The starting design is a nanobody modelled against the cyanophage baseplate Pam3 plug gp18 domain-containing protein, lying across a helical stretch and the strands beside it.

Target sequence: MQAINLNPVPNQSIAFNVDGAYWQVHLFQSLAFVCADVTRNGVALVTGVRCFVGQPLIPYSYLSEPNFGNFVFDNEVDWRNFGTSCNLFYLEKKETEQFELLRLNGGASTV

Starting nanobody: QVQLVESGGGLVQPGRSLRLSCAASGYDFDLLVLAWYRQAPGKQRELVASIFSDGSPYYADSVKGRFTISRDNGKNTVYLQMNSLKPEDTAVYYCNVFAFGYWGQGTQVTVSS

Structure prediction before any mutation:
């Protein structure tokens, strides 16, 4: 997995290459939540998804078998803590699959 | 459901080594994605290392080449081998499931001459 460099600001757009693709992530505060827009190789995958700790940003429901990974926040999502206690990680496909198995089997469901 | 117990902290001199242990129970250890975090005085908690169920590791840049995370599935235990310790490594170290919001008491590591 790879850490994504964030600034502690309420609105930012970042672009980077990871896992053989060009990604664009827009993080913005909307009322009580940080929301995200995620684009891969010019294709919007999600728009305005609410960000929560341990919840992958890209919903799997529309993709039967994606060949790419996902993004996960490692702590409670607060833009004031970006780059310190709140960090965004890109998980490769196999890492995402292992993490999703953990979530589905209740290892994290009681949090 | 998951129970995590950290151990192995202590006071050590700079340049020495320490090994932290994290024993897990209450869930299938083979499915856990485990991580070590640390919090230094007056600083925010930070991710130090993580290990996926297949043994794939991640390391923060500040500890790369000095720290090694490993797992023993036969003992339901994750280890953090900390070599070449520096005063900057002084912190409370926490074992947790990666990206979970629960925090135990941790184990204190103090690096001081």
């Amino acid at each position: 997995m790879q850490a994504i460099n964030l600034n502690p600001v309420p609105n930012q757009s970042i672009a980077f290459n990871v896992d053989g693709a060009y990604w664009q992530v827009h993080l913005f505060q909307s009322l009580a939540f940080v929301c995200a827009d995620v684009t891969r190789n010019g294709v919007a995958l999600v728009t305005g998804v609410r960000c929560f700790v341990g919840q992958p940003l890209i919903p799997y429901s529309y993709l039967s078998e994606p060949n790419f990974g996902n993004f996960v926040f490692d702590n409670e999502v607060d833009w004031r803590n970006f780059g310190t206690s709140c960090n965004l990680f890109y998980l490769e496909k196999k890492e995402t699959e292992q993490f999703e198995l953990l979530r589905l089997n209740g290892g994290a469901s009681t949090v | 459901q998951v129970q995590l117990v950290e151990s192995g902290g202590g006071l050590v001199q700079p340049g020495r080594s320490l090994r932290l242990s994290c024993a897990a129970s209450g869930y299938d250890f083979d499915l856990l994605v485990l991580a070590w975090y640390r919090q230094a005085p007056g600083k925010q908690r930070e991710l130090v290392a993580s290990i996926f169920s297949d043994g794939s590791p991640y390391y923060a840049d500040s500890v790369k080449g000095r720290f090694t995370i490993s797992r023993d599935n036969g003992k339901n235990t994750v280890y953090l081998q900390m070599n070449s310790l520096k005063p900057e490594d002084t912190a409370v170290y926490y074992c947790n499931v990666f990206a979970f919001g629960y925090w135990g008491q941790g184990t204190q590591v103090t690096v001081s001459s």

All structures and binding outcomes here are computer predictions, not measurements. Numbering runs sequentially along each chain, without an antibody scheme.

In CDR3, binder F98 rests on target M1, D74, F89 and F99, while F100 joins Y27 and V33 of CDR1 around target L102. In CDR2, F52 covers target M1, L91, E95 and Q98, and D54 forms a salt bridge with target K94. This design is the first reference, meaning the best so far, which each candidate is built on and compared with.

The first candidate makes two changes, F52→T in CDR2 and G101→N in CDR3. Predicted affinity improves on the reference. The smaller threonine keeps target M1 and E95 but gives up L91 and Q98. The asparagine reaches target V53, where glycine had no steady contact, and framework Y37 and R45 gain hydrogen bonds to the target's D74–N75 loop. Either change could be responsible, and both carry forward.

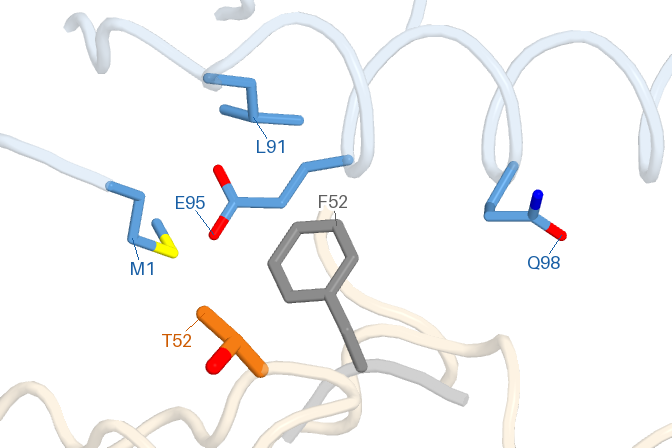
F52→T beside target M1, L91, E95 and Q98, with the old side chain gray, the new one orange and the target blue. Here and below, any dashes link polar atoms that lie close in one sampled model; the text follows the consensus of the predictions, so the two can differ.

For the F98→T, F100→L candidate, predicted affinity falls sharply. Binder F98 covered target M1, V72, D74 and F89, and threonine retains only F89. Leucine keeps target F99 and L102 and adds R103, but the pose shifts. The lost ring at 98 is the likelier problem, and the reference stays.

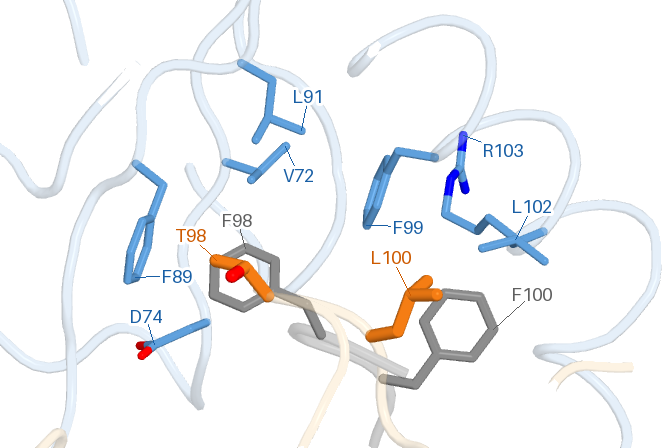
F98→T and F100→L near target V72, D74, F89, F99 and L102.

Here's the deal with F100→P plus Y102→F: it is predicted to bind far worse, so it is dropped. No reliable pose emerges. Binder Y102 only grazed target S109, whereas F100 lay against target F99 and L102. Proline may both remove that packing and constrain CDR3.

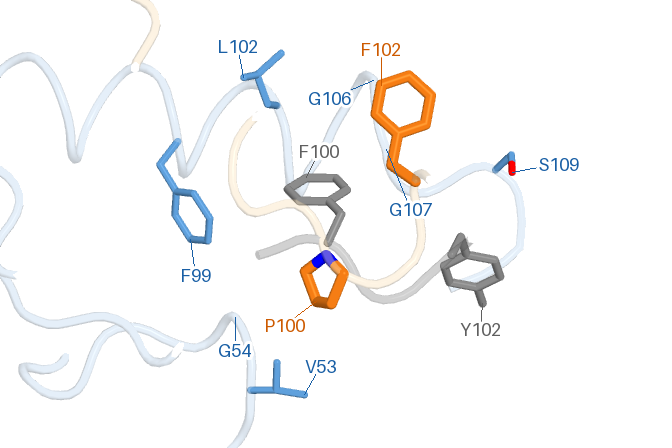
F100→P and Y102→F near target F99, L102 and S109.

The V33→F, D54→L candidate is a much stronger predicted binder and becomes the reference. In CDR1, valine reached only target E95, while phenylalanine spans L91, E95, Q98 and F99. In CDR2, leucine trades the salt bridge for packing along target K94, E95 and Q98. These polar helix residues have carbon-rich stems, which plausibly suit a nonpolar cover, though the two changes share the credit.

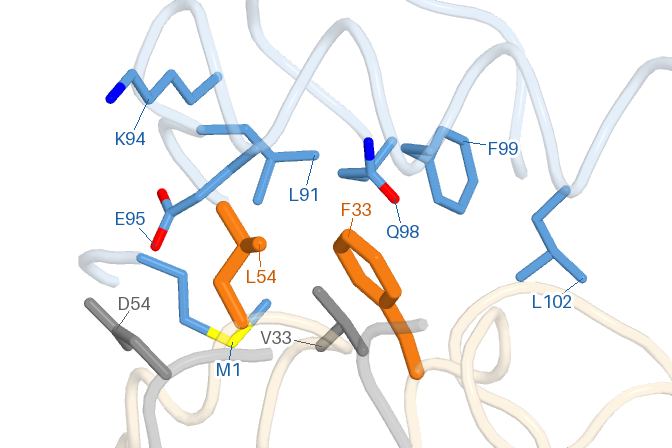
V33→F and D54→L by target L91, K94, E95, Q98 and F99.

Carrying L31→M and S50→Y, the binder is expected to attach far less firmly. Methionine, in CDR1, turns a glancing contact into packing on target L101 and L102. Tyrosine, in CDR2, presses on target M1 and F89, which serine hardly reached, and hydrogen-bonds to D74. However, binder S56 loses its hydrogen bonds to target M1 and E95, so the bulk may displace its neighbours. Neither change stays.

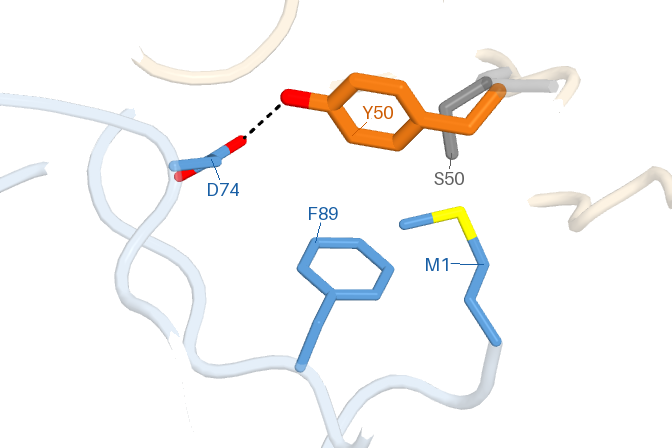
S50→Y beside target M1, D74 and F89.

When S50→Y and S56→R go into the reference, modelled binding declines steeply, and the pair is discarded. Tyrosine again meets target M1 and F89. Arginine swaps serine's two hydrogen bonds for a salt bridge to target E92, and binder F33 comes off target L91. This again suggests limited room at 50, although the arginine could also cost something.

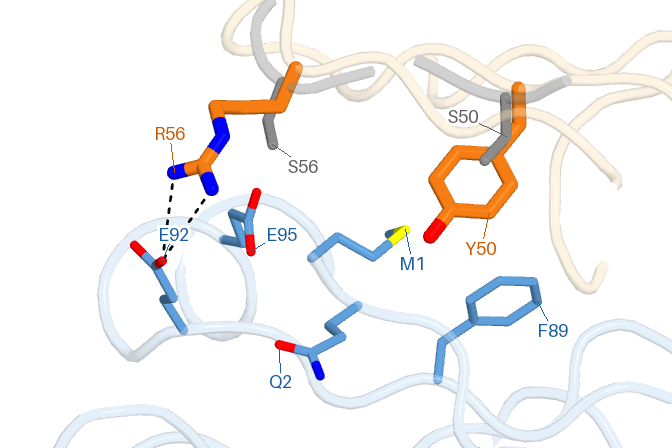
S50→Y and S56→R near target M1, F89, E92 and E95.

With Y27→V and L31→F, both in CDR1, predicted affinity shows no real departure from the reference, which is kept. Valine exchanges tyrosine's contacts with target L102, N105 and G106 for A108, and phenylalanine only brushes target L102. This edge seems tolerant, unless the changes offset each other.

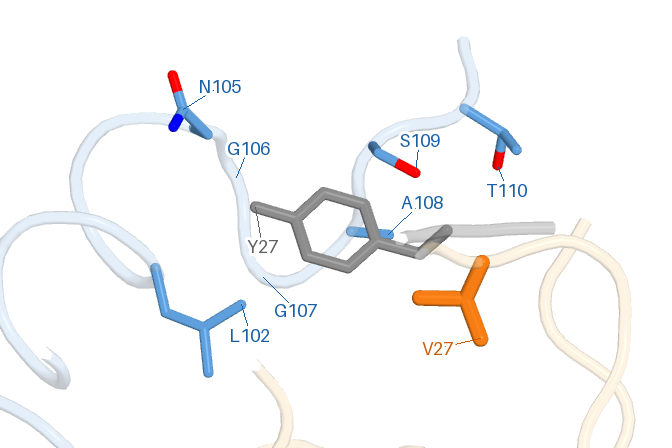
Y27→V near target L102, N105, G106 and A108.

For L31→M with Y58→L, computed affinity falls, and neither is retained. Methionine picks up target L101. Leucine, in CDR2, keeps tyrosine's partners, target M1, A3 and F89, and adds Q2, but binder S56 loses its bond to the target M1 backbone. A flat ring may fit here better, though the contacts don't settle it.

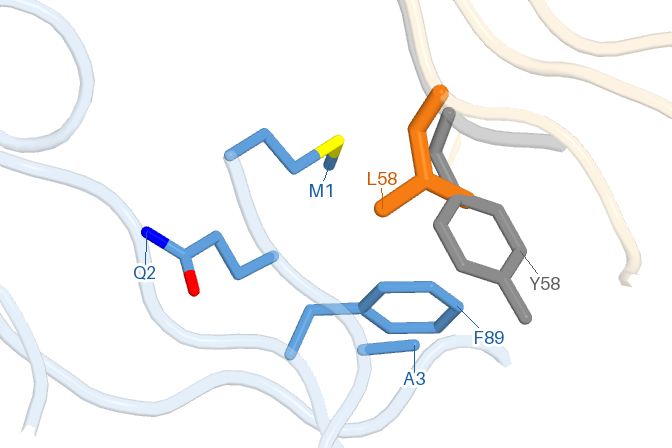
Y58→L beside target M1, Q2, A3 and F89.

Next come F33→Y and F98→Q, which are predicted to bind far worse and are set aside. The complex cannot be placed with confidence. Binder F33 sat on target L91, E95, Q98 and F99, and F98 on target M1, D74 and F89. Both changes bring polar groups into largely greasy surroundings, which is probably costly.

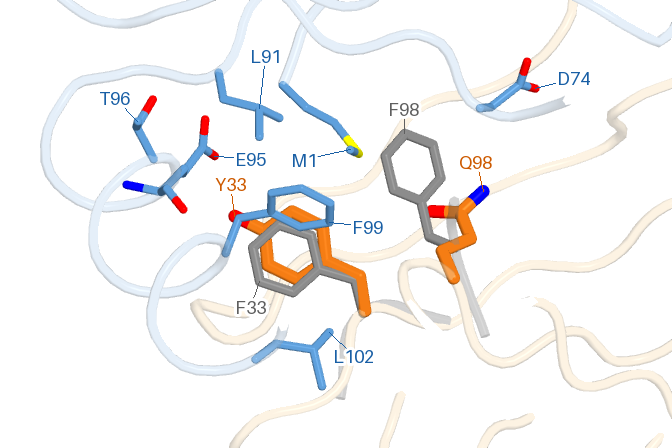
F33→Y and F98→Q laid onto the earlier pose, near target M1, D74, L91, E95 and F99.

The F33→I, T52→F candidate is a far weaker binder in the model, so the reference stands. Isoleucine keeps target Q98 and F99 and adds L102, but leaves L91 and E95. The restored ring at 52 covers those two, while binder L54 loses target K94 and E95. Covering this patch from 33 seems preferable to covering it from 52.

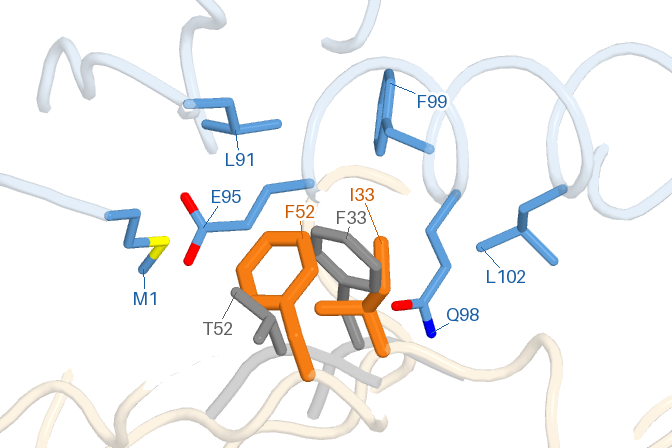
F33→I and T52→F near target M1, L91, E95, Q98 and F99.

Carrying S50→K and L54→G, the binder is predicted to hold much less firmly, and both are left behind. Lysine packs against target M1 and F89 and forms a salt bridge with D74, but binder F33 slips off target L91. Glycine abandons leucine's packing on the helix, just skimming target Q98. The new charge pair apparently cannot offset those losses.

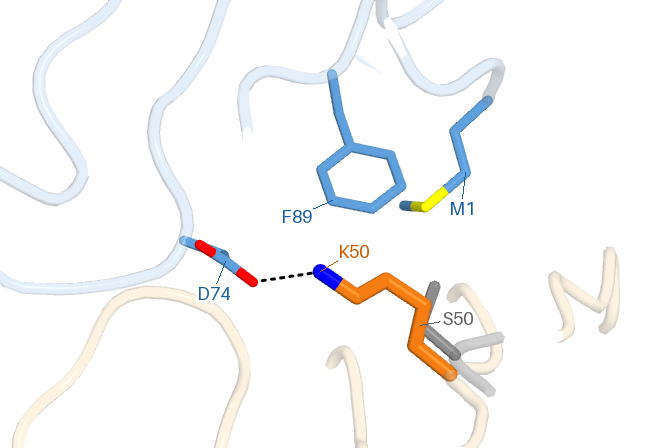
S50→K beside target M1, D74 and F89.

When A99→G and Y102→R are introduced in CDR3, predicted binding improves, making this the reference. Alanine touched target F99, whereas glycine forms a backbone-to-backbone hydrogen bond with target D74, perhaps because the loop can approach more closely. Tyrosine barely met target G106, while arginine lies against the target's terminal V111 and hydrogen-bonds to its backbone. Binder V2 and Y27 also gather on that valine. Either change may drive the gain.

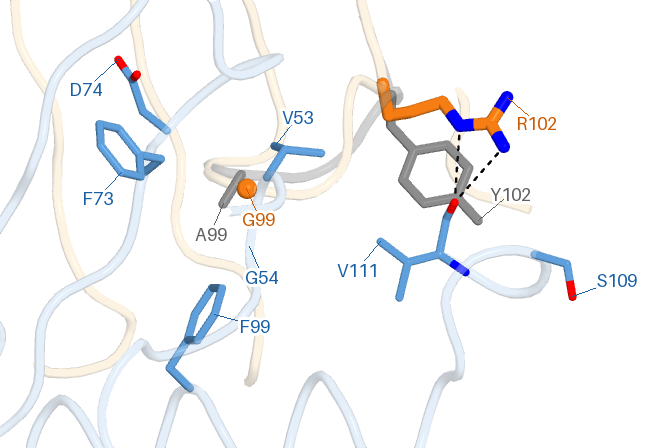
A99→G and Y102→R near target D74, F99 and V111.

With L32→D and F33→I in CDR1, predicted affinity declines, so the reference is unchanged. Aspartate sits against target L102, which leucine only grazed, an awkward place for a charge. Isoleucine holds target L91 and F99 but not E95 or Q98, and binder Y27 loses target L102 and G106.

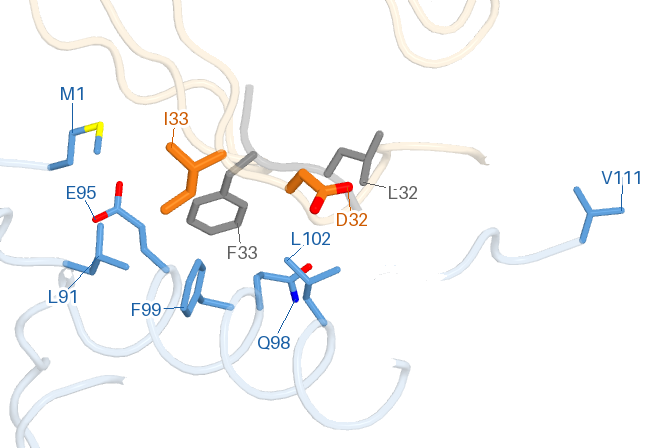
L32→D and F33→I near target L91, E95, Q98, F99 and L102.

For L54→Y with F98→M, modelled affinity falls, and the candidate is passed over. Tyrosine keeps target K94 and Q98 and adds E95. Methionine keeps target M1, D74 and F89 but misses V72 and F99, suggesting that a flexible chain fills this site less well than the ring.

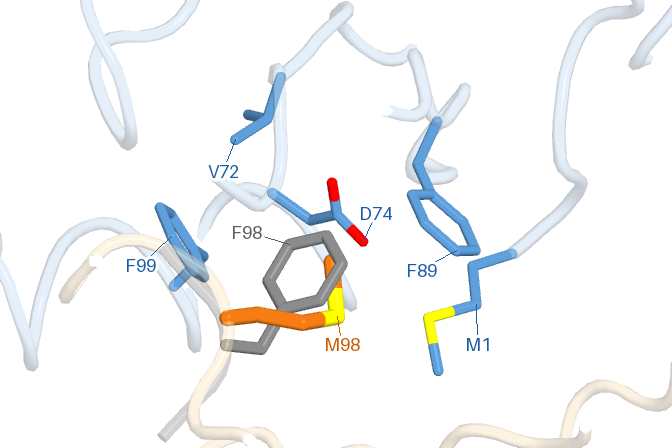
F98→M among target M1, V72, D74, F89 and F99.

As for F33→L plus F98→Y, the prediction is far worse binding, and neither is kept. There is no dependable pose to read contacts from. Leucine offers the target helix less surface, and tyrosine may bury a hydroxyl among target M1, V72, F89 and F99, but both explanations are guesses.

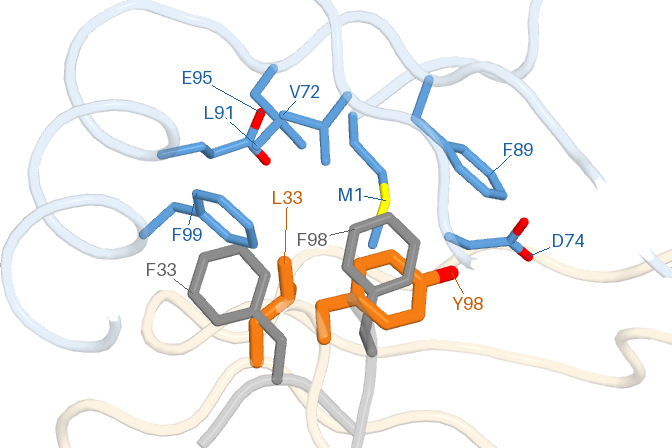
F33→L and F98→Y near target M1, V72, F89, L91 and F99.

The F33→I, L54→S candidate is a weaker predicted binder and goes no further. Isoleucine again keeps only target L91 and F99. Serine replaces packing on target K94 and Q98 with a hydrogen bond to E95, which seems too little to repay the reduced coverage.

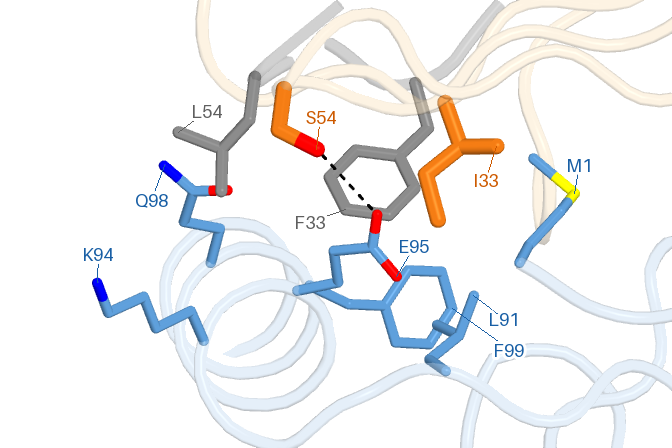
F33→I and L54→S near target L91, K94, E95, Q98 and F99.

Carrying Y58→L and G99→L, the binder should attach far less firmly by the model's account, so the reference remains. Leucine at 58 again adds target Q2 to the tyrosine's contacts. At 99, leucine wedges against target G54, L102 and R103, and the backbone bond to D74 disappears. Since alanine also lacked that bond, a side chain here may obstruct it.

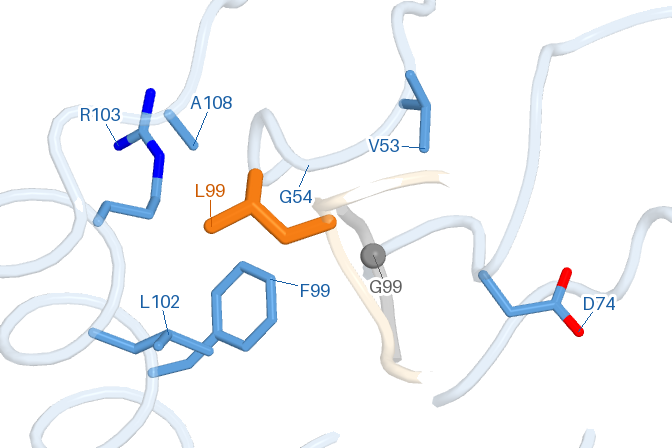
G99→L near target G54, D74, L102 and R103.

When S50→T and N101→Q are introduced, predicted binding holds steady, and the reference is retained. Threonine touches target M1 as serine did. Glutamine reaches target V53 and E76, where asparagine only brushed N75, but binder S56 loses both hydrogen bonds. The gains and losses may simply cancel.

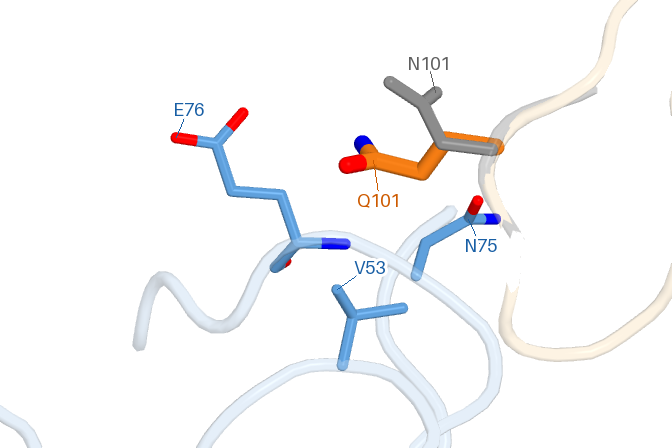
N101→Q near target V53, N75 and E76.

With F33→I and L54→D, predicted affinity drops far below the reference, and both are rejected. Isoleucine leaves the helix and touches only target M1. Aspartate finds no steady partner, so the original salt bridge to target K94 does not return. This candidate differs from the milder F33→I, L54→S one only at 54, so aspartate suits this background less than serine, perhaps because target E95 repels it.

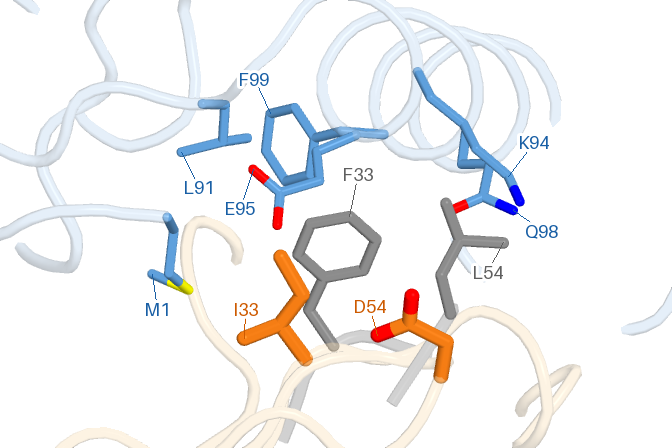
F33→I and L54→D near target M1, L91, K94, E95 and Q98.

The best design overall carries V33→F, F52→T, D54→L, A99→G, G101→N and Y102→R. It is predicted to bind far better than the start, with a confidently modelled interface.

Final nanobody: QVQLVESGGGLVQPGRSLRLSCAASGYDFDLLFLAWYRQAPGKQRELVASITSLGSPYYADSVKGRFTISRDNGKNTVYLQMNSLKPEDTAVYYCNVFGFNRWGQGTQVTVSS

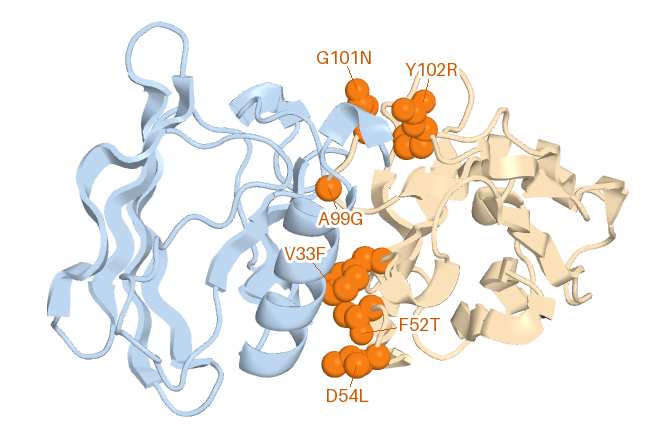
The whole final complex, with the target pale blue, the binder pale orange and side chains that differ from the start as orange spheres.

So what does this target want? Bearing in mind that every change came paired with another, the predictions favor two phenylalanines at the core: binder F98 among target M1, V72, D74, F89 and F99, and binder F33 across target L91, E95, Q98 and F99. Every candidate replacing either ring fared worse, even with tyrosine. Around them, they favor F100 on target F99 and L102, Y58 on target M1, A3 and F89, and a nonpolar L54 along target K94 and Q98.

Elsewhere they favor small residues: serine or threonine at binder 50, threonine at 52, serine at 56 for hydrogen bonds, and glycine at 99 for backbone pairing with target D74. Arginine at binder 102 suits the target's terminal V111, while 27 and 101 look more forgiving. They argue against bulk at 50 or 99, polar groups at the two core rings, aspartate at 54, and giving up close packing just to gain a salt bridge.